A binder to this site on 5-hydroxyisourate hydrolase has two kinds of surface to deal with. The target's strands and loops expose leucines, a valine and prolines, which invite hydrophobic packing, right beside histidines and an arginine, which need polar partners if they are to give up their water.

The target sequence is: MSQITSHVLDLSVGRPAAGVPLSLFKLDEIDQSKVTETIGRGVTNEDGRATDLVETNIVLKKGSYKLHFNLSSYFKGRGIKIFFPSADIIFVIEGTGEHYHIPLLLSPFGYSTYRGS

The starting binder is a 123-residue nanobody: QVQLQESGGGLVQAGSSLRLACAATGSTFSIIYAGWYRQAPGKQRGMVAIINIDGGTDYADSVKGRFTISRDNAKNTVYLQMNSLKPEDTATYYCHALIEYRENRRMKESLYWGQGTQVTVSS

All structures and binding outcomes here are computed, not measured. Numbering runs sequentially along each chain and follows no antibody scheme.

At the start, the binder's Tyr33, Tyr37, Met47, Ile50, His96 and Trp113 cover the target from Leu11 to Gly14, and its Ile32 rests on target Tyr114. From CDR3, Leu98 and Leu111 meet target Leu9, while Glu109 reaches target Arg49, His101 and Tyr114.

Round 1 makes Y33R/R106Y. Tyr33, in CDR1, lies against target Leu11, and Arg106, in CDR3, has no steady partner. Predicted binding of this variant is far weaker than that of the running best, the starting design. No reliable pose emerges, so there are no new contacts to read. A charge beside an exposed leucine may be costly, but either swap could be responsible.

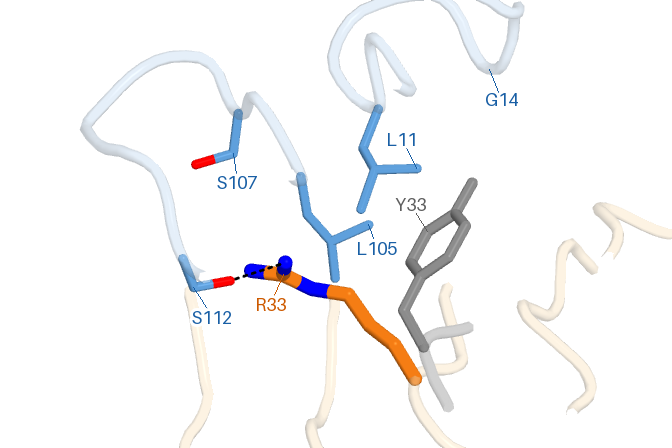
Y33R near target Leu11, Leu105 and Ser107, with the old side chain gray, the new one orange and target residues blue. Only one of the repeated predictions is pictured each time, with dashes for its possible hydrogen bonds; the text goes by what most predictions agree on, which may be fewer bonds.

Round 2 tries T28D/Y33A, changing the binder's Thr28, which makes no lasting contact, and the same tyrosine on target Leu11. If you make these swaps, modelled binding stays about where it was, and the starting design is kept. Ala33 only grazes target Leu11 and Leu105, while binder Ile53 picks up target Tyr114 and binder Leu98 picks up target Leu105. The ring seems dispensable here, perhaps because other packing compensates.

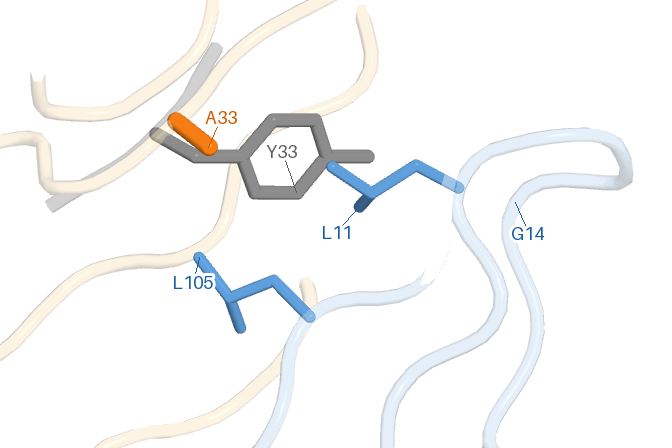
Y33A with target Leu11, Gly14 and Leu105.

Round 3 brings D58E/M107T. Asp58, in CDR2, just reaches target Ser107, and Met107, in CDR3, brushes target Ser117. Predicted engagement of the target improves, and this becomes the running best. Glu58 hydrogen-bonds to target Ser107 and the backbone of Phe109, and also packs against that phenylalanine; the extra methylene plausibly brings the carboxylate within range. Thr107 settles on target Ser117, and binder Glu109 gains a salt bridge to target Arg49. The credit cannot be divided between the swaps.

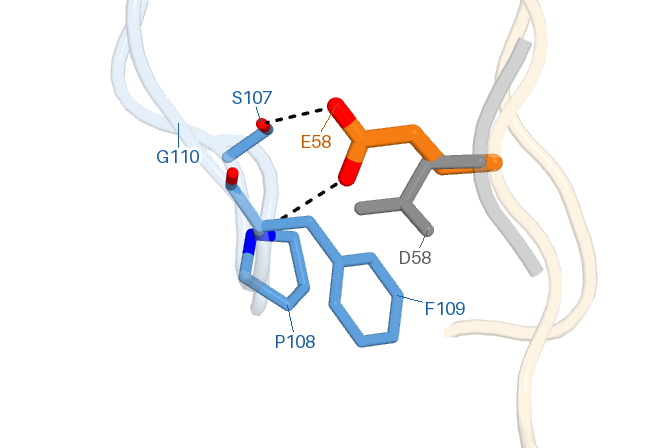
D58E with target Ser107, Pro108 and Phe109.

Round 4 makes E109D/S110N in CDR3. Glu109 hydrogen-bonds to target His7 and His101 and holds target Arg49 by a salt bridge and a backbone hydrogen bond; Ser110 skims that arginine. In the model, the pair appears to leave the binder better at binding, and both swaps are carried forward. Asp109 keeps those bonds and packs against both histidines, while Asn110 stays marginal. Elsewhere, binder Glu100 meets target Gly116, and binder Arg102 replaces Thr107 on target Ser117. A shorter acid may seat the loop more snugly without sacrificing charge.

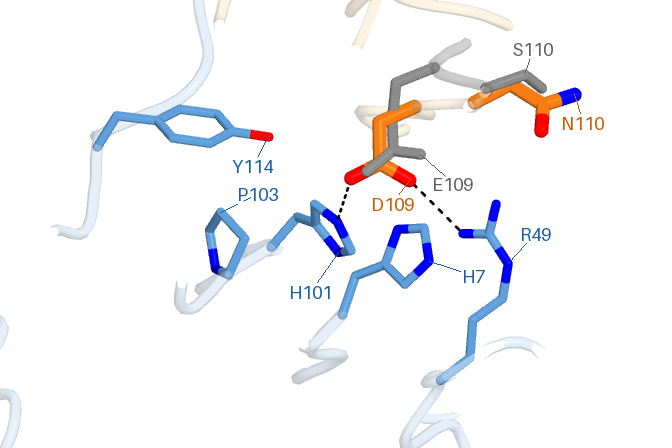
E109D/S110N with target His7, Arg49 and His101.

Round 5 introduces D109N/L111R. The binder's Asp109 sits among target His7, Arg49 and His101, and its Leu111 covers target Leu9 and Pro16. The variant behaves in the prediction as a severely compromised binder, with no dependable pose. Removing a negative charge near an arginine and putting a positive one on a hydrophobic patch could both be to blame.

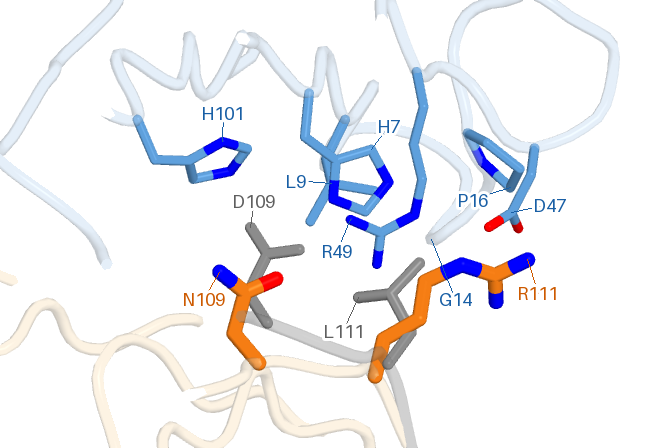
D109N/L111R with target His7, Leu9, Pro16 and Arg49.

Round 6 tests R106K/T107M. In the running best, Arg106 now lies on target Met1 and His99 and hydrogen-bonds to His99 and the Ser2 backbone. Thr107 bonds through its own backbone to target His99 and leans on His101. Computed binding is weaker than that of the running best. Lys106 finds no stable partner, Met107 merely brushes target Ser117, and binder Glu100 and Arg102 let go of the target's C-terminus. Lysine lacks arginine's flat guanidinium and methionine lacks threonine's branching, so either might unsettle the loop.

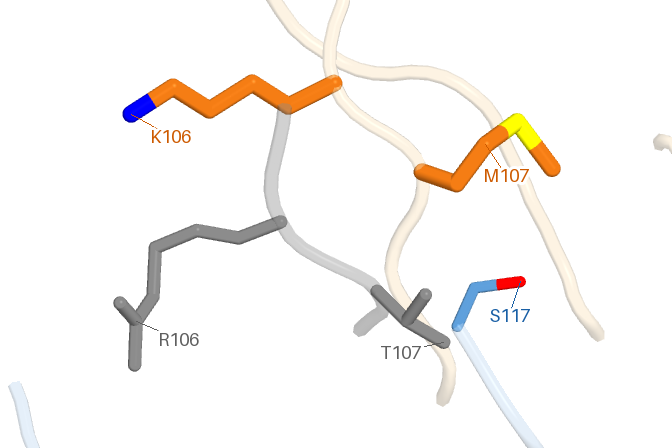
R106K/T107M near target Ser117, with the old binder laid onto the new pose.

Round 7 makes I53H/K108Y, in CDR2 and CDR3, where neither old residue touches the target consistently. With these swaps, predicted binding goes up, and the variant becomes the running best. His53 still has no steady contact and Tyr108 only grazes target Met1, but binder Glu100 now packs against target Tyr114 and hydrogen-bonds to it. The swapped residues' own contacts do not explain the gain, which may be indirect.

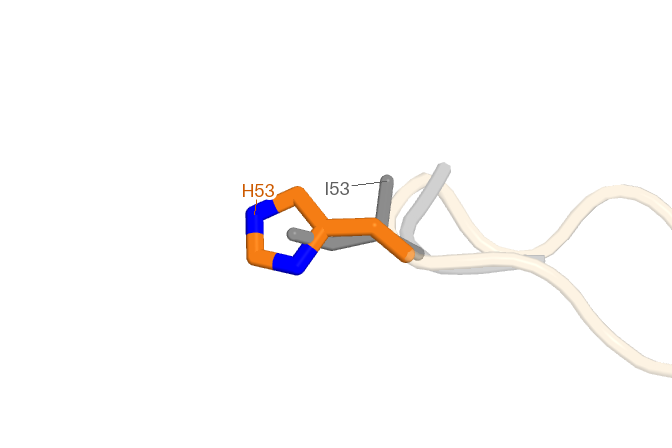
I53H, with no target residue close enough to be drawn.

Round 8 tries N52D/L98F. The binder's Asn52 has no regular partner, and its Leu98 rests on target Leu9. Modelled engagement is sharply reduced relative to the running best. Phe98 spreads over target Leu9, Leu105 and Tyr114, yet binder Arg106 and Thr107 lose their holds on target Ser2 and His99. The larger ring may win local contact at the expense of the fit elsewhere.

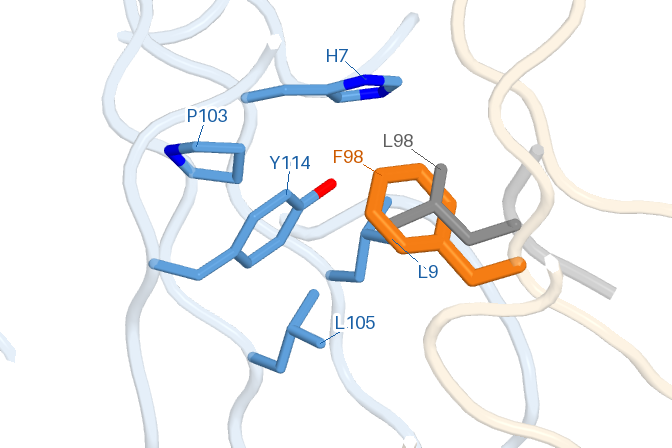
L98F with target His7, Leu9, Pro103, Leu105 and Tyr114.

Round 9 combines L98F/T107M, replacing the leucine on target Leu9 and the threonine at target His99 and His101. In the model, this appears to leave the binder much worse at binding. Phe98 contacts target His7, Leu9 and Tyr114, while Met107 moves to target His7, Leu9, Pro16 and Asp47. Binder Glu100 comes off target Tyr114, and binder Arg106 off target Met1, which suggests a less favorable placement of CDR3.

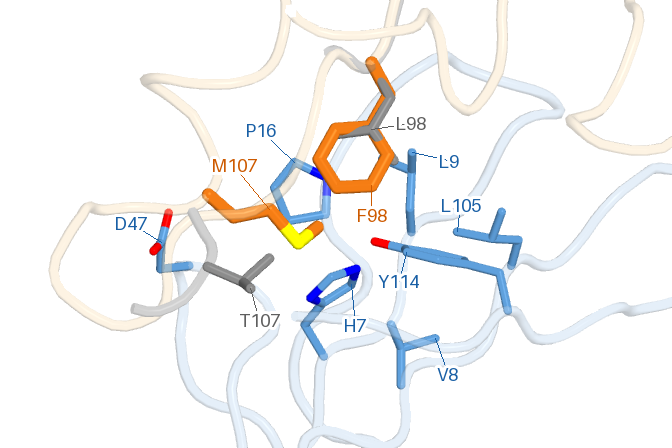
L98F/T107M with target His7, Leu9, Pro16, Asp47 and Tyr114, the old binder laid onto the new pose.

Round 10 makes I99S/T107M. The binder's Ile99 has no steady target contact, while its Thr107 sits against target His99 and His101. This variant is predicted to behave as a much poorer binder. Met107 again moves to target His7, Leu9 and Pro16, with a backbone bond to Asp47, and binder Glu100 loses target Tyr114. Threonine may help hold the loop's shape, though losing the isoleucine could matter too.

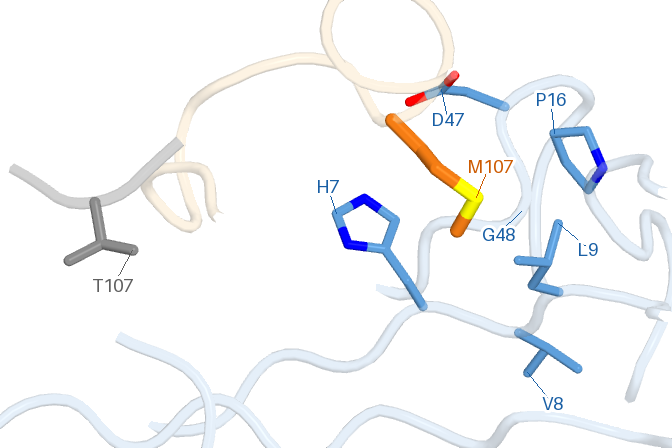
T107M with target His7, Leu9, Pro16 and Asp47, the old binder laid onto the new pose.

Round 11 pairs Y33A/T107M, changing the ring on target Leu11 and the threonine beside target His99 and His101. Predicted binding is far weaker than that of the running best. Ala33 skims target Leu11 and Leu105, Met107 lands this time on target Gly116, and binder Glu100 again leaves target Tyr114. Since Y33A was tolerated earlier, albeit in another background, methionine is the likelier cause.

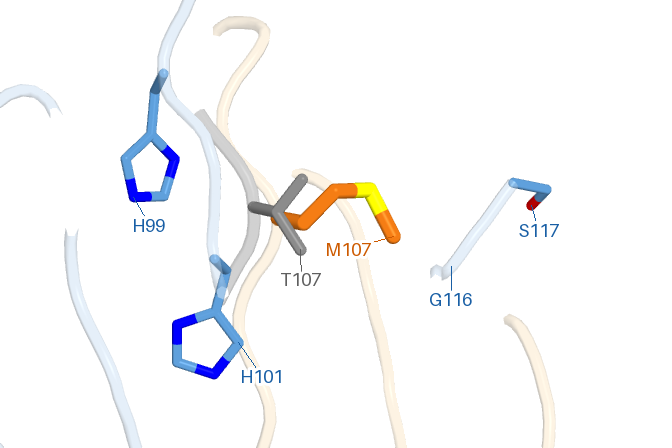
T107M with target His99, His101, Gly116 and Ser117.

Round 12 brings G55D/L98F. Gly55, in CDR2, makes no lasting contact, and Leu98 touches target Leu9. If you make this pair, computed binding drops steeply. Asp55 finds no partner, and Phe98 again spans target Leu9, Leu105 and Tyr114. Now binder Tyr37 loses target Val13, and binder His96 loses its bond to the target's Gly14 backbone. The ring may be displacing its neighbors, although replacing a glycine can carry its own cost.

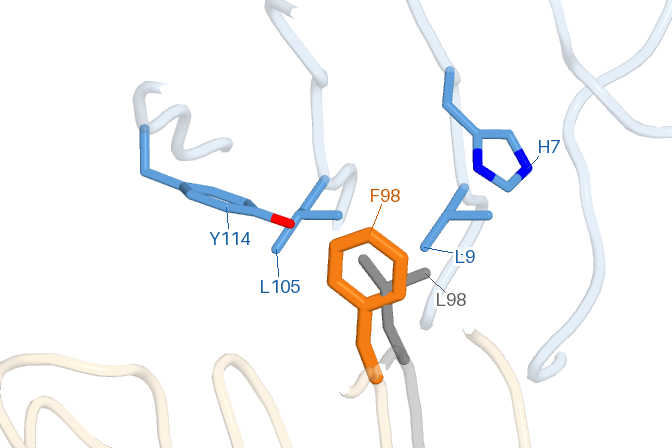
L98F with target His7, Leu9, Leu105 and Tyr114.

Round 13 tests Y33A/L98F, at binder residues lying on target Leu11 and Leu9 respectively. Predicted engagement is reduced relative to the running best. Ala33 packs against target Leu11, and Phe98 against Leu9, Leu105 and Tyr114. Binder Asn52 and His53 gain bonds to target Ser112, but binder Met47 leaves target Pro108 and binder Asn110 loses a bond to target Arg49. The loss is milder than in the earlier phenylalanine variants, possibly because alanine leaves room to adjust.

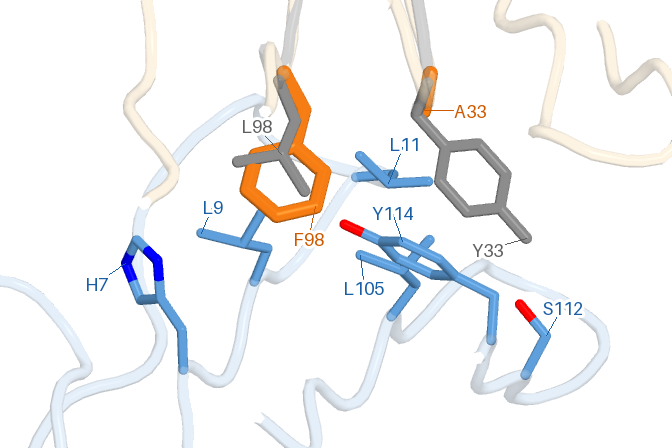
Y33A/L98F with target Leu9, Leu11, Leu105, Ser112 and Tyr114.

Round 14 makes T28D/L98F, changing a CDR1 threonine without a steady partner and the leucine on target Leu9. In the model, the binder comes out far worse at binding. Asp28 stays unengaged, Phe98 adds target Leu105 and Tyr114, and binder Thr107 loses target His99 and His101. T28D was part of a neutral pair earlier, so suspicion falls mainly on the phenylalanine.

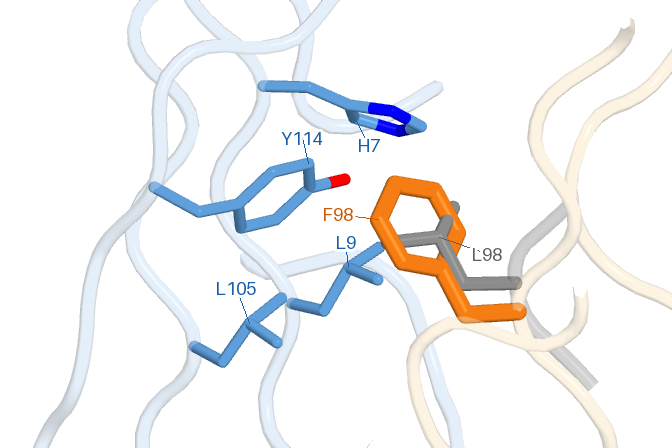
L98F among target His7, Leu9, Leu105 and Tyr114.

Round 15 introduces Y59F/D109N. The binder's Tyr59 brushes target Phe109, and its Asp109 bonds to target His7, His101 and Arg49. The variant behaves in the prediction as a greatly weakened binder. Phe59 makes the same glancing contact. Asn109 keeps target His101 and the backbone bond to Arg49, but loses His7 and the salt bridge. Because the amide is nearly the size of the acid, the missing charge is the likeliest explanation.

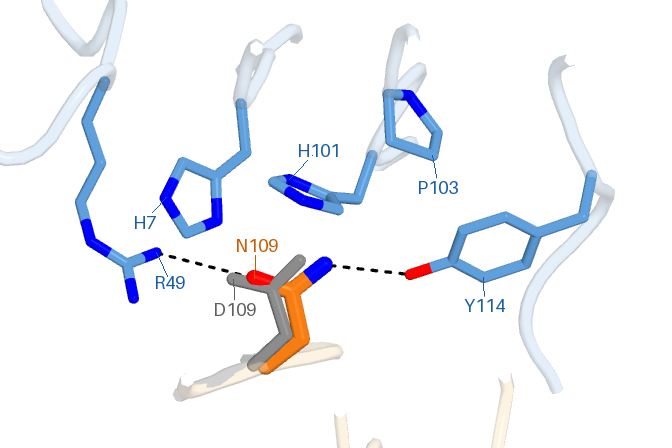
D109N with target His7, Arg49 and His101.

Round 16 tries Y33V/D109H, replacing the tyrosine on target Leu11 and the aspartate among target His7, Arg49 and His101. Binding is expected to be far weaker than that of the running best. The complex has no trustworthy pose to inspect. A bulkier, mostly neutral histidine would plausibly be a poor substitute for a carboxylate, though the valine may contribute.

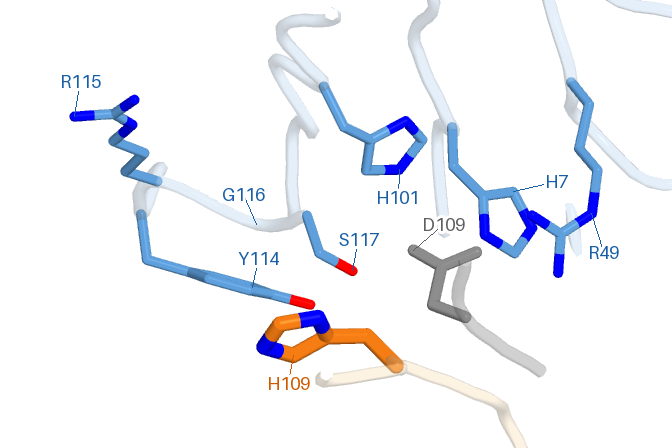
D109H with target His7, Arg49, His101 and Tyr114.

Round 17 makes Y59T/R106P. The binder's Tyr59 grazes target Phe109, while its Arg106 rests on target Met1 and His99 and bonds to the Ser2 backbone. Make these swaps and modelled binding goes down. Thr59 has no stable contact. Pro106 keeps the packing but not the hydrogen bond, and neighboring Thr107 loses target His99 and His101. Proline's constrained backbone may distort this stretch of the loop.

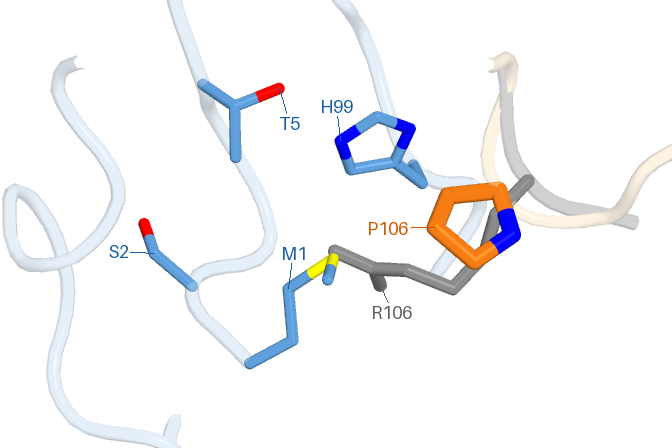
R106P with target Met1, Ser2, Thr5 and His99.

Round 18 tests E58S/L98F. The binder's Glu58 bonds to target Ser107 and leans on Phe109, and its Leu98 covers target Leu9. Predicted engagement falls far below that of the running best. Ser58 retains target Phe109 but seems too short to reach Ser107. Phe98 again adds target Leu105 and Tyr114, while binder Arg106 loses target Ser2 and His99. Both swaps could be costly.

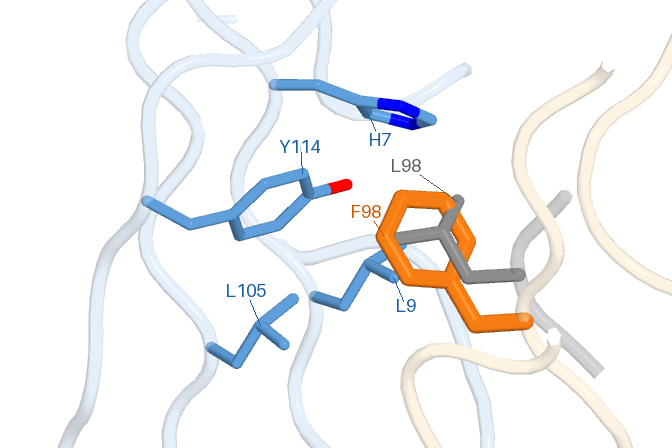
L98F beside target His7, Leu9, Leu105 and Tyr114.

Round 19 brings Y33L/R106H, changing the tyrosine on target Leu11 and the arginine at target Met1, Ser2 and His99. In the model, this appears to leave the binder worse at binding. Both new side chains preserve the old packing, but His106 makes no bond to target Ser2, and binder Glu100 gives up target Tyr114. Arginine's reach as a hydrogen-bond donor may be what is missing, though the pair does not isolate it.

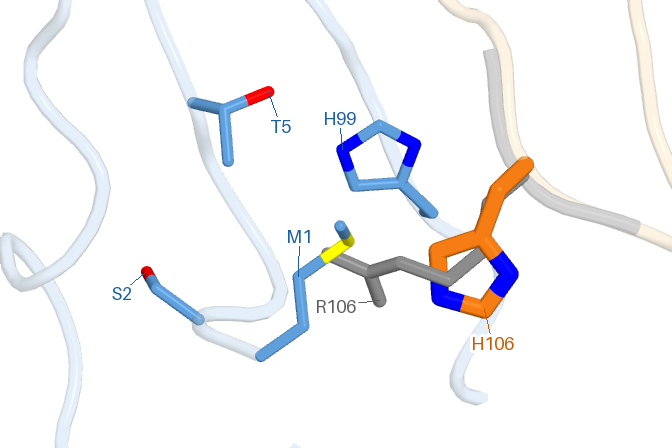
R106H with target Met1, Ser2, Thr5 and His99.

The best design overall is the one from round 7, carrying I53H/D58E/M107T/K108Y/E109D/S110N. It is predicted to bind far better than the start, with moderate confidence in the modelled interface.

Its sequence is: QVQLQESGGGLVQAGSSLRLACAATGSTFSIIYAGWYRQAPGKQRGMVAIINHDGGTEYADSVKGRFTISRDNAKNTVYLQMNSLKPEDTATYYCHALIEYRENRRTYDNLYWGQGTQVTVSS

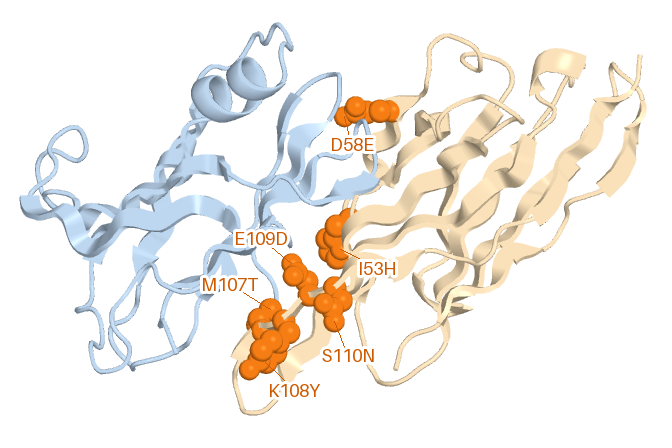
The whole final complex, with the target pale blue, the binder pale orange and the side chains that differ from the start as orange spheres.

What the predictions favor is a hydrophobic footing joined to a well-placed polar CDR3, with the caution that every swap came paired with another. At binder position 109 they favor an acid, preferably aspartate, facing target His7, Arg49 and His101. Glutamate suits binder position 58, where it reaches target Ser107 and Phe109. The binder's Arg106 and Thr107 hold the loop against the target's N-terminus, His99 and His101, while its Glu100 and Arg102 engage target Tyr114 and Ser117.

The footing comes from the binder's Leu98 and Leu111 on target Leu9, and its Tyr33, Tyr37, Ile50, His96 and Trp113 along target Leu11 to Gly14, although the ring at 33 does not look essential. The predictions argue against a neutral residue at binder position 109, phenylalanine at 98, methionine at 107 and, less certainly, replacing Arg106 or putting arginine at 33 or 111. They favor side chains that fit without disturbing their neighbors over larger ones that simply touch more of the target.